The target was the epsilon chain of bacterial ATP synthase.

Target sequence: MNLKIFLPSQVLMEEKVSKIVAEGAEGSFGLLPGHIDFTTALVPGLLAIFSTKGQKELLAIDEGVLVKRGPDVWISTRNAVRNTDLGRAKHLVEEQFKTLDEREKMARSATAKLEADIIRRFMELKKNV

Starting antibody Fv, with each chain numbered sequentially: VH: QVQLQESGGGLVNLGGSMTLSCVASGFTFSDSSMSWVRQTPEKTLELVAAIEEFINYTYYPDTLKGRVTISRDNAKKTLYLQMSSLNFEDTALYYCARSKDSFLIFDYWGQGTTVTVSS VL: DIELTQSPPSLPVSLGDQVSISCRSSQSLLTFGGDNKLHWYLQKPGQSPKLVIYKASNRFSGVPDRFSGSGSGTDFTLKISRVAAEDLGLYFCSQSLQTPPTFGSGTKLEIK

All structures and shifts in binding described here were predicted by computation, not observed in experiments.

## Step 1: heavy F54M

Heavy Phe54, in CDR-H2, lay against the target's Val67, Arg69, Trp74, Arg121, Phe122 and Leu125, with a backbone hydrogen bond to Arg121. Under F54M, predicted affinity hardly moved. Methionine kept only Val67, Arg69 and Trp74. Elsewhere, heavy Phe103 gained target Phe6, while heavy Glu52 lost its salt bridge to Lys4 and heavy Ile55 left Ile118. The ring seemed dispensable, but the starting design remained the baseline.

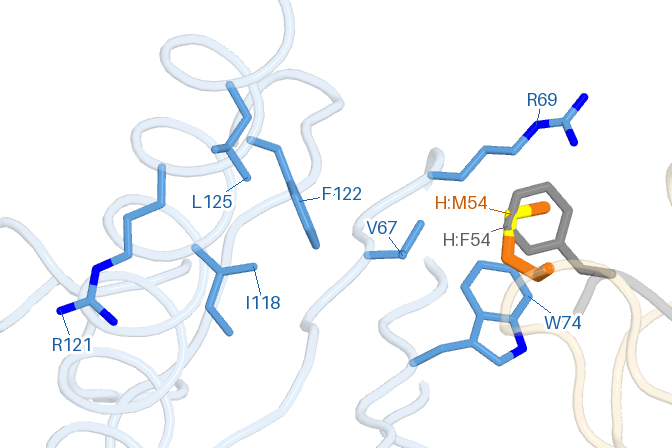
Heavy F54M near target Val67, Arg69, Trp74 and Phe122, with the old side chain gray, the new one orange and target residues blue. These views use one predicted model apiece and draw its polar contacts as dashes; some don't hold up in repeat predictions, and the text doesn't count them.

## Step 2: heavy E53D

Heavy Glu53 sat near the like charge of target Asp72. Once E53D was made, the binder was predicted to bind far more loosely, and the change was dropped. No reliable complex emerged. Aspartate kept the negative charge on a shorter arm, but the contacts did not explain so large a loss.

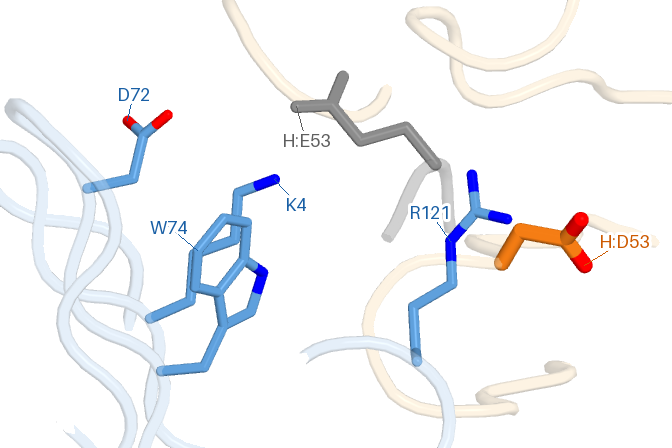
Heavy E53D near target Lys4, Asp72, Trp74 and Arg121.

## Step 3: light T99V

Light Thr99, in CDR-L3, rested on target Val11. The prediction for T99V was much weaker binding than the baseline, which stood. The variant could not be placed with confidence. Valine has nearly the shape of threonine, so the missing hydroxyl may have mattered even beside a nonpolar partner.

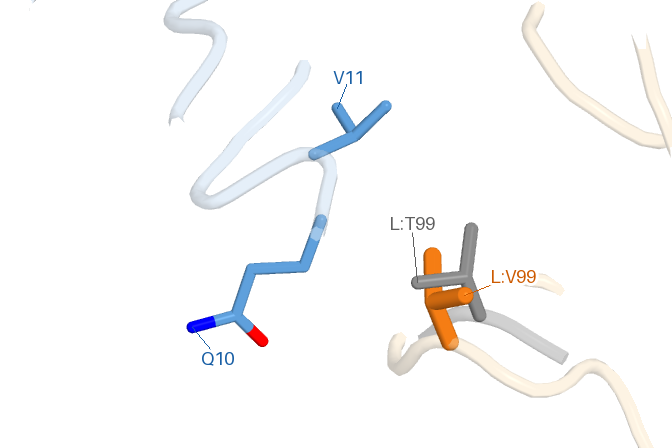
Light T99V beside target Gln10 and Val11.

## Step 4: heavy F54M and light G33S

The methionine change returned together with one in CDR-L1. Heavy Phe54 covered the patch around target Trp74, and light Gly33 made only a backbone hydrogen bond to target Glu15. For this pair, predicted binding was higher, and both changes entered the baseline.

Light Ser33 kept that bond, added hydrogen bonds to Glu15 and the Lys16 backbone, and nestled against both residues. Heavy Met54 made the same contacts as in step 1. Heavy Phe103 again gained Phe6 and heavy Ile55 lost Ile118, while light Lys37 lost a salt bridge to Glu14. Since F54M alone had been neutral, serine's bonds to this target strand probably supplied the gain, though G33S was never tested alone.

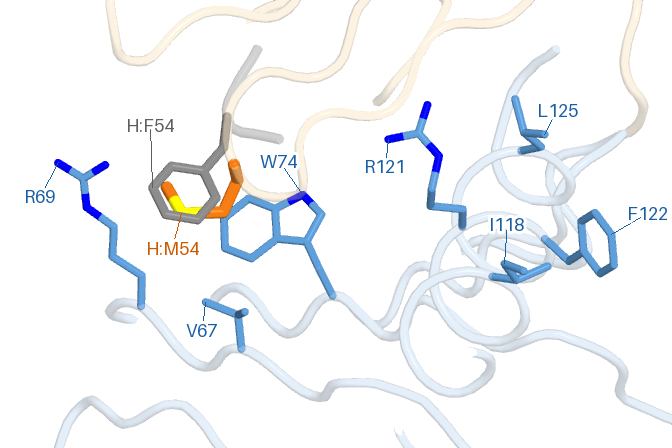
Heavy F54M near target Val67, Arg69, Trp74 and Phe122.

## Step 5: heavy Y57R

Heavy Tyr57, in CDR-H2, packed against target Phe6 and Val11 and hydrogen-bonded to the Gln10 backbone. Compared with the baseline, Y57R produced far looser predicted binding and was discarded. Its binding mode was uncertain. A flexible, charged side chain was probably a poor substitute for a ring on this nonpolar surface.

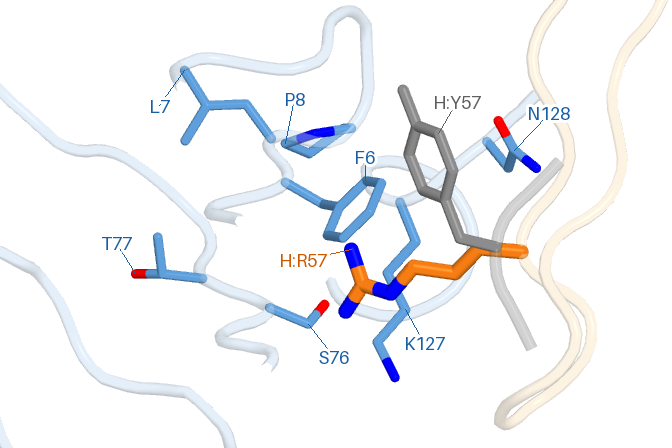
Heavy Y57R near target Phe6, Leu7 and Pro8.

## Step 6: light S33R

Light Ser33 fitted against target Glu15 and Lys16, bonding to both. The S33R form was predicted to grip the target much less tightly, so serine stayed. No dependable pose was found. Although arginine might have paired with Glu15, it was probably too bulky for a site that had accepted glycine and serine, and Lys16 may have repelled it.

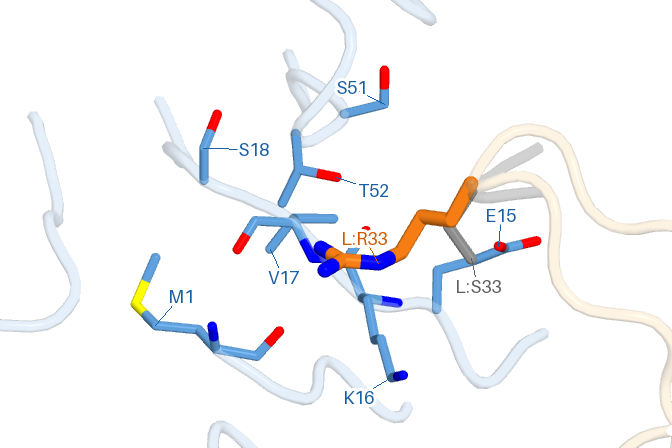
Light S33R near target Glu15, Lys16 and Val17.

## Step 7: heavy Y59T

Heavy Tyr59, in CDR-H2, leaned on target Ser9 and Gln10, where a loop met a strand. Under Y59T, predicted affinity fell steeply, and tyrosine was retained. The modelled complex became unreliable. Threonine offered a hydroxyl but probably could not replace the ring's reach and broad face.

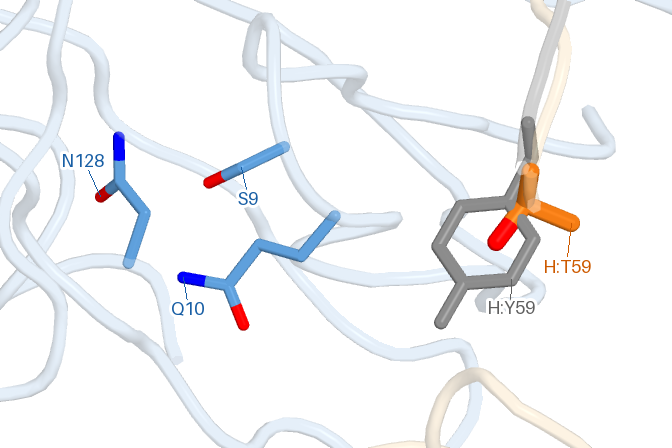
Heavy Y59T near target Ser9 and Gln10.

## Step 8: heavy D101I

Heavy Asp101, in CDR-H3, only grazed target Lys4 and Glu14. With D101I in place, the binder was expected to bind about as before, and the baseline stood. Isoleucine found no lasting partner, although light Lys37 regained its salt bridge to Glu14. This side chain apparently contributed little, whether charged or nonpolar.

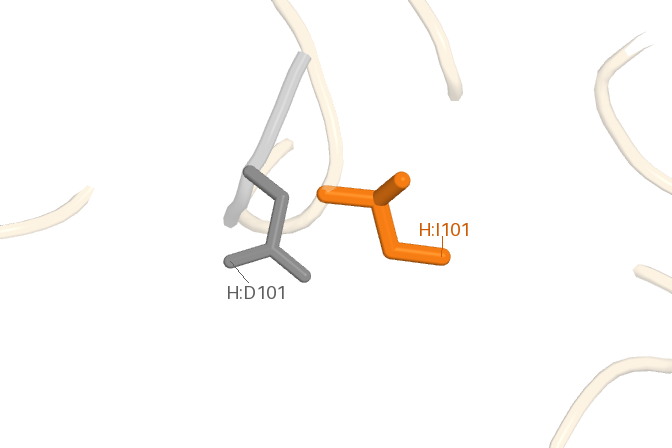
Heavy D101I, with no target residue close enough to be drawn.

## Step 9: heavy E52Y

Heavy Glu52, in CDR-H2, lay against target Phe6 and Trp74 and hydrogen-bonded to the latter. E52Y was predicted to weaken binding and was not kept. Tyrosine touched only Phe6. Heavy Met54 also lost Val67, heavy Phe103 lost Phe6, and light Ser33 lost its bond to the Lys16 backbone. The bulkier ring seemed to sacrifice the Trp74 bond and unsettle the wider fit.

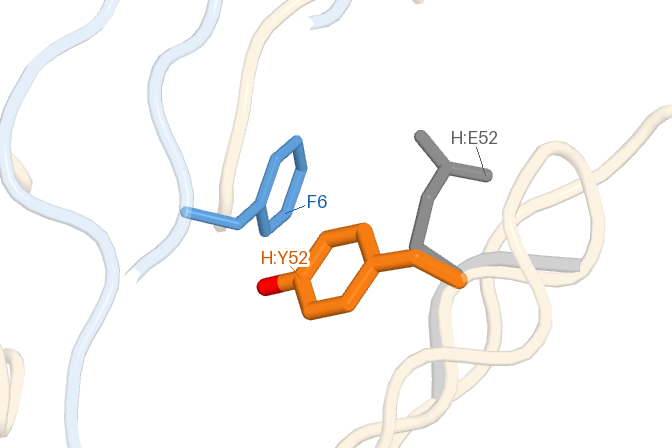
Heavy E52Y beside target Phe6.

## Step 10: light K37R

Light Lys37, in CDR-L1, hydrogen-bonded to the backbone of target Glu14. For K37R, computed binding was lower, so lysine remained. Arginine kept the bond and added packing and a salt bridge with Glu14. However, heavy Tyr59 lost Ser9, and light Thr99 lost a hydrogen bond to the Val11 backbone. The local gain may have come at the cost of shifting the binder elsewhere.

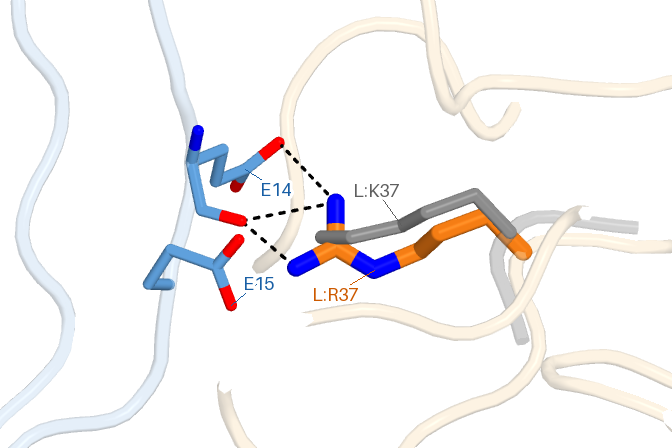
Light K37R beside target Glu14 and Glu15.

## Step 11: heavy M54F and heavy F103L

Heavy Met54 touched target Val67, Arg69 and Trp74. Heavy Phe103, in CDR-H3, covered Phe6 and Val11 and made a backbone hydrogen bond to Glu14. Against the baseline, M54F with F103L produced far looser predicted binding, and neither was kept. The pair gave no trustworthy complex. Phenylalanine had been tolerated at heavy position 54 before, so losing the Phe103 ring was the likelier cause, but that change was not isolated.

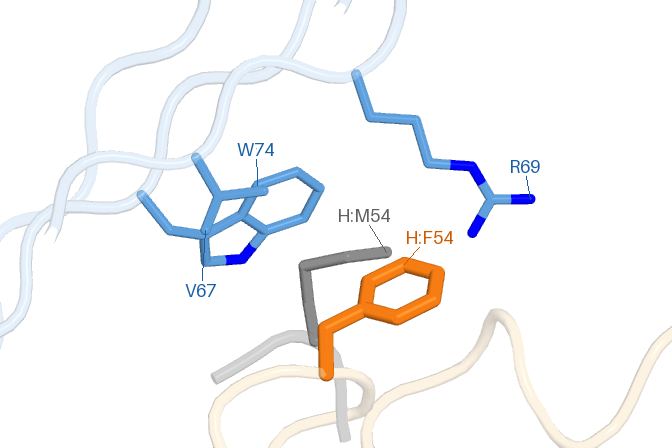
Heavy M54F near target Val67, Arg69 and Trp74.

## Step 12: heavy D31N

Heavy Asp31, in CDR-H1, formed a salt bridge with target Arg69. The D31N form was predicted to grip about as tightly, leaving the baseline in place. Asparagine hydrogen-bonded to Arg69 instead, while heavy Tyr59 lost Ser9. A neutral polar partner appeared sufficient for this arginine.

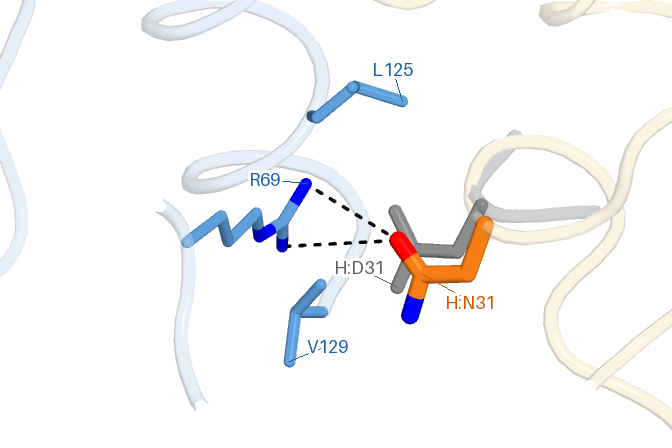
Heavy D31N near target Arg69, Leu125 and Val129.

## Step 13: light F32I

Light Phe32, in CDR-L1, made a backbone hydrogen bond to target Glu15 and packed against it, as well as against Ile49, Phe50, Ser51, Gln55, Lys56 and Glu57. Under F32I, predicted affinity dropped sharply, and the change was set aside. No convincing pose remained. Isoleucine was nonpolar too, but its smaller, branched shape probably could not cover these strands as a flat ring did.

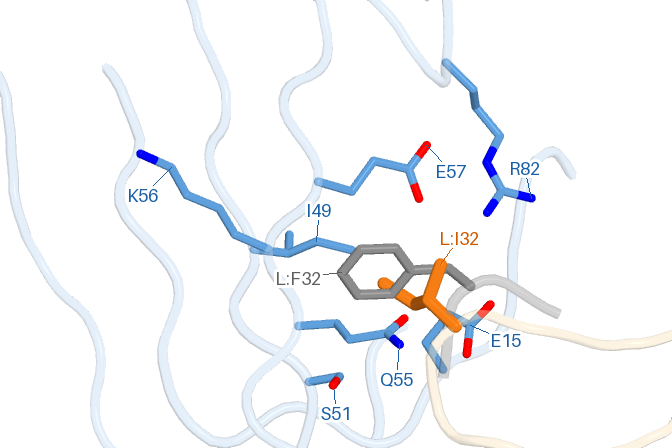
Light F32I near target Glu15, Ile49, Ser51 and Glu57.

## Step 14: heavy Y59R

Heavy Tyr59 still rested on target Ser9 and Gln10. Once Y59R was introduced, the binder was predicted to bind far more loosely, and the baseline held. Its placement was again uncertain. Arginine offered length and threonine had offered a hydroxyl, yet neither sufficed, which suggested a need for the aromatic ring.

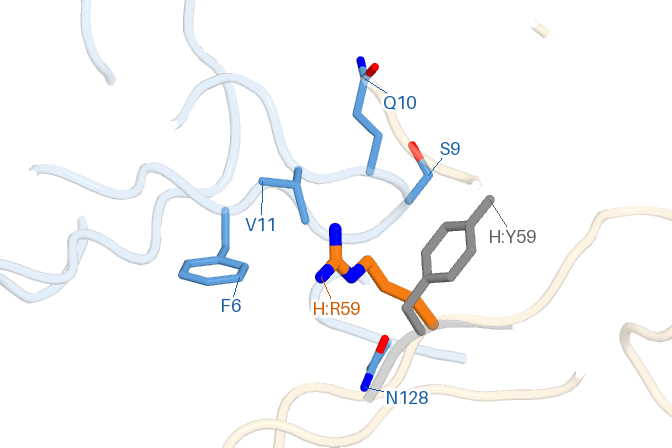
Heavy Y59R near target Phe6, Ser9, Gln10 and Val11.

## Step 15: heavy Y57F

Heavy Tyr57 lay on target Phe6 and Val11, with a hydrogen bond to the Gln10 backbone. The prediction for Y57F was improved binding, and it joined the baseline. Phenylalanine gave up the bond but packed against Ser9 and Gln10 as well as Phe6 and Val11. Taken with Y57R, this suggested that the ring mattered most and could settle more closely without its hydroxyl.

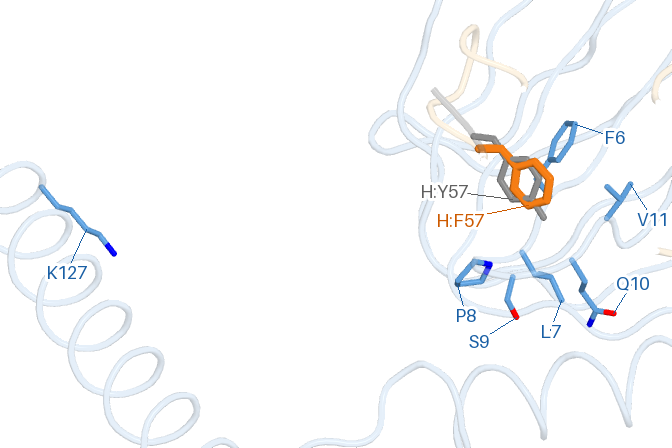
Heavy Y57F near target Phe6, Ser9, Gln10 and Val11.

## Step 16: light F32W

Light Phe32 spanned target Glu15, Ile49 to Ser51, and Gln55 to Glu57. For F32W, predicted binding was higher, and the change was carried forward. Tryptophan kept the same partners and the backbone bond, while light Thr31 stopped packing against Glu15. No new partner explained the gain, but the larger ring may have covered the same surface more fully, consistent with the loss seen for isoleucine.

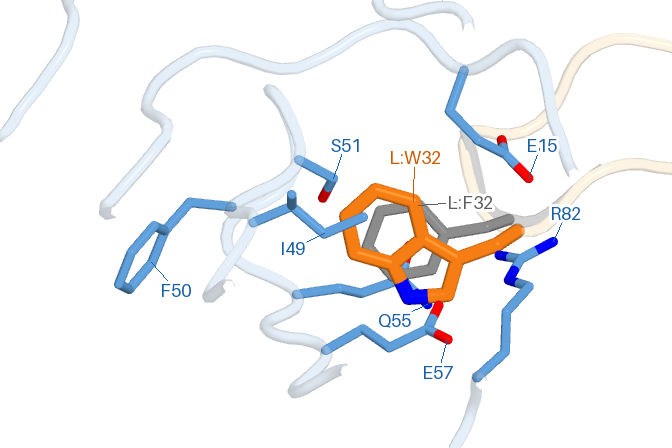
Light F32W near target Glu15, Ile49, Phe50, Ser51 and Glu57.

## What the target asked of a binder

The best design carried heavy F54M and Y57F with light F32W and G33S. It had a confidently modelled interface and was predicted to bind far better than the starting antibody.

Final sequences: VH: QVQLQESGGGLVNLGGSMTLSCVASGFTFSDSSMSWVRQTPEKTLELVAAIEEMINFTYYPDTLKGRVTISRDNAKKTLYLQMSSLNFEDTALYYCARSKDSFLIFDYWGQGTTVTVSS VL: DIELTQSPPSLPVSLGDQVSISCRSSQSLLTWSGDNKLHWYLQKPGQSPKLVIYKASNRFSGVPDRFSGSGSGTDFTLKISRVAAEDLGLYFCSQSLQTPPTFGSGTKLEIK

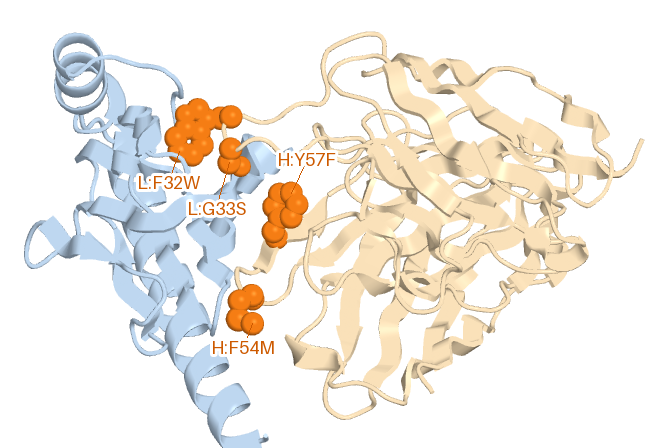
The whole final complex, with the target pale blue, the binder pale orange and side chains that differ from the start as orange spheres.

The predictions favored aromatic rings on two parts of the target. Around target Phe6, Ser9 and Val11, they preferred phenylalanine at heavy 57, tyrosine at heavy 59 and, less certainly, phenylalanine at heavy 103. Over the strands bearing target Ile49 to Glu57, they preferred a broad ring at light 32, with tryptophan the best of those tried.

Polar contacts called for a close fit. The predictions favored a small serine at light 33 beside target Glu15 and Lys16, and glutamate at heavy 52 bonding to Trp74. They also favored keeping light Lys37, light Thr99 and heavy Glu53. Heavy 31, 54 and 101 each tolerated the alternative tried.

The changes to avoid, by these predictions, were replacing the rings at heavy 57, heavy 59 or light 32 with nonaromatic side chains, and adding bulk at light 33 or heavy 52. Chemical similarity was no guarantee, since E53D and T99V brought large predicted losses, and even the added salt bridge of K37R came with weaker predicted binding.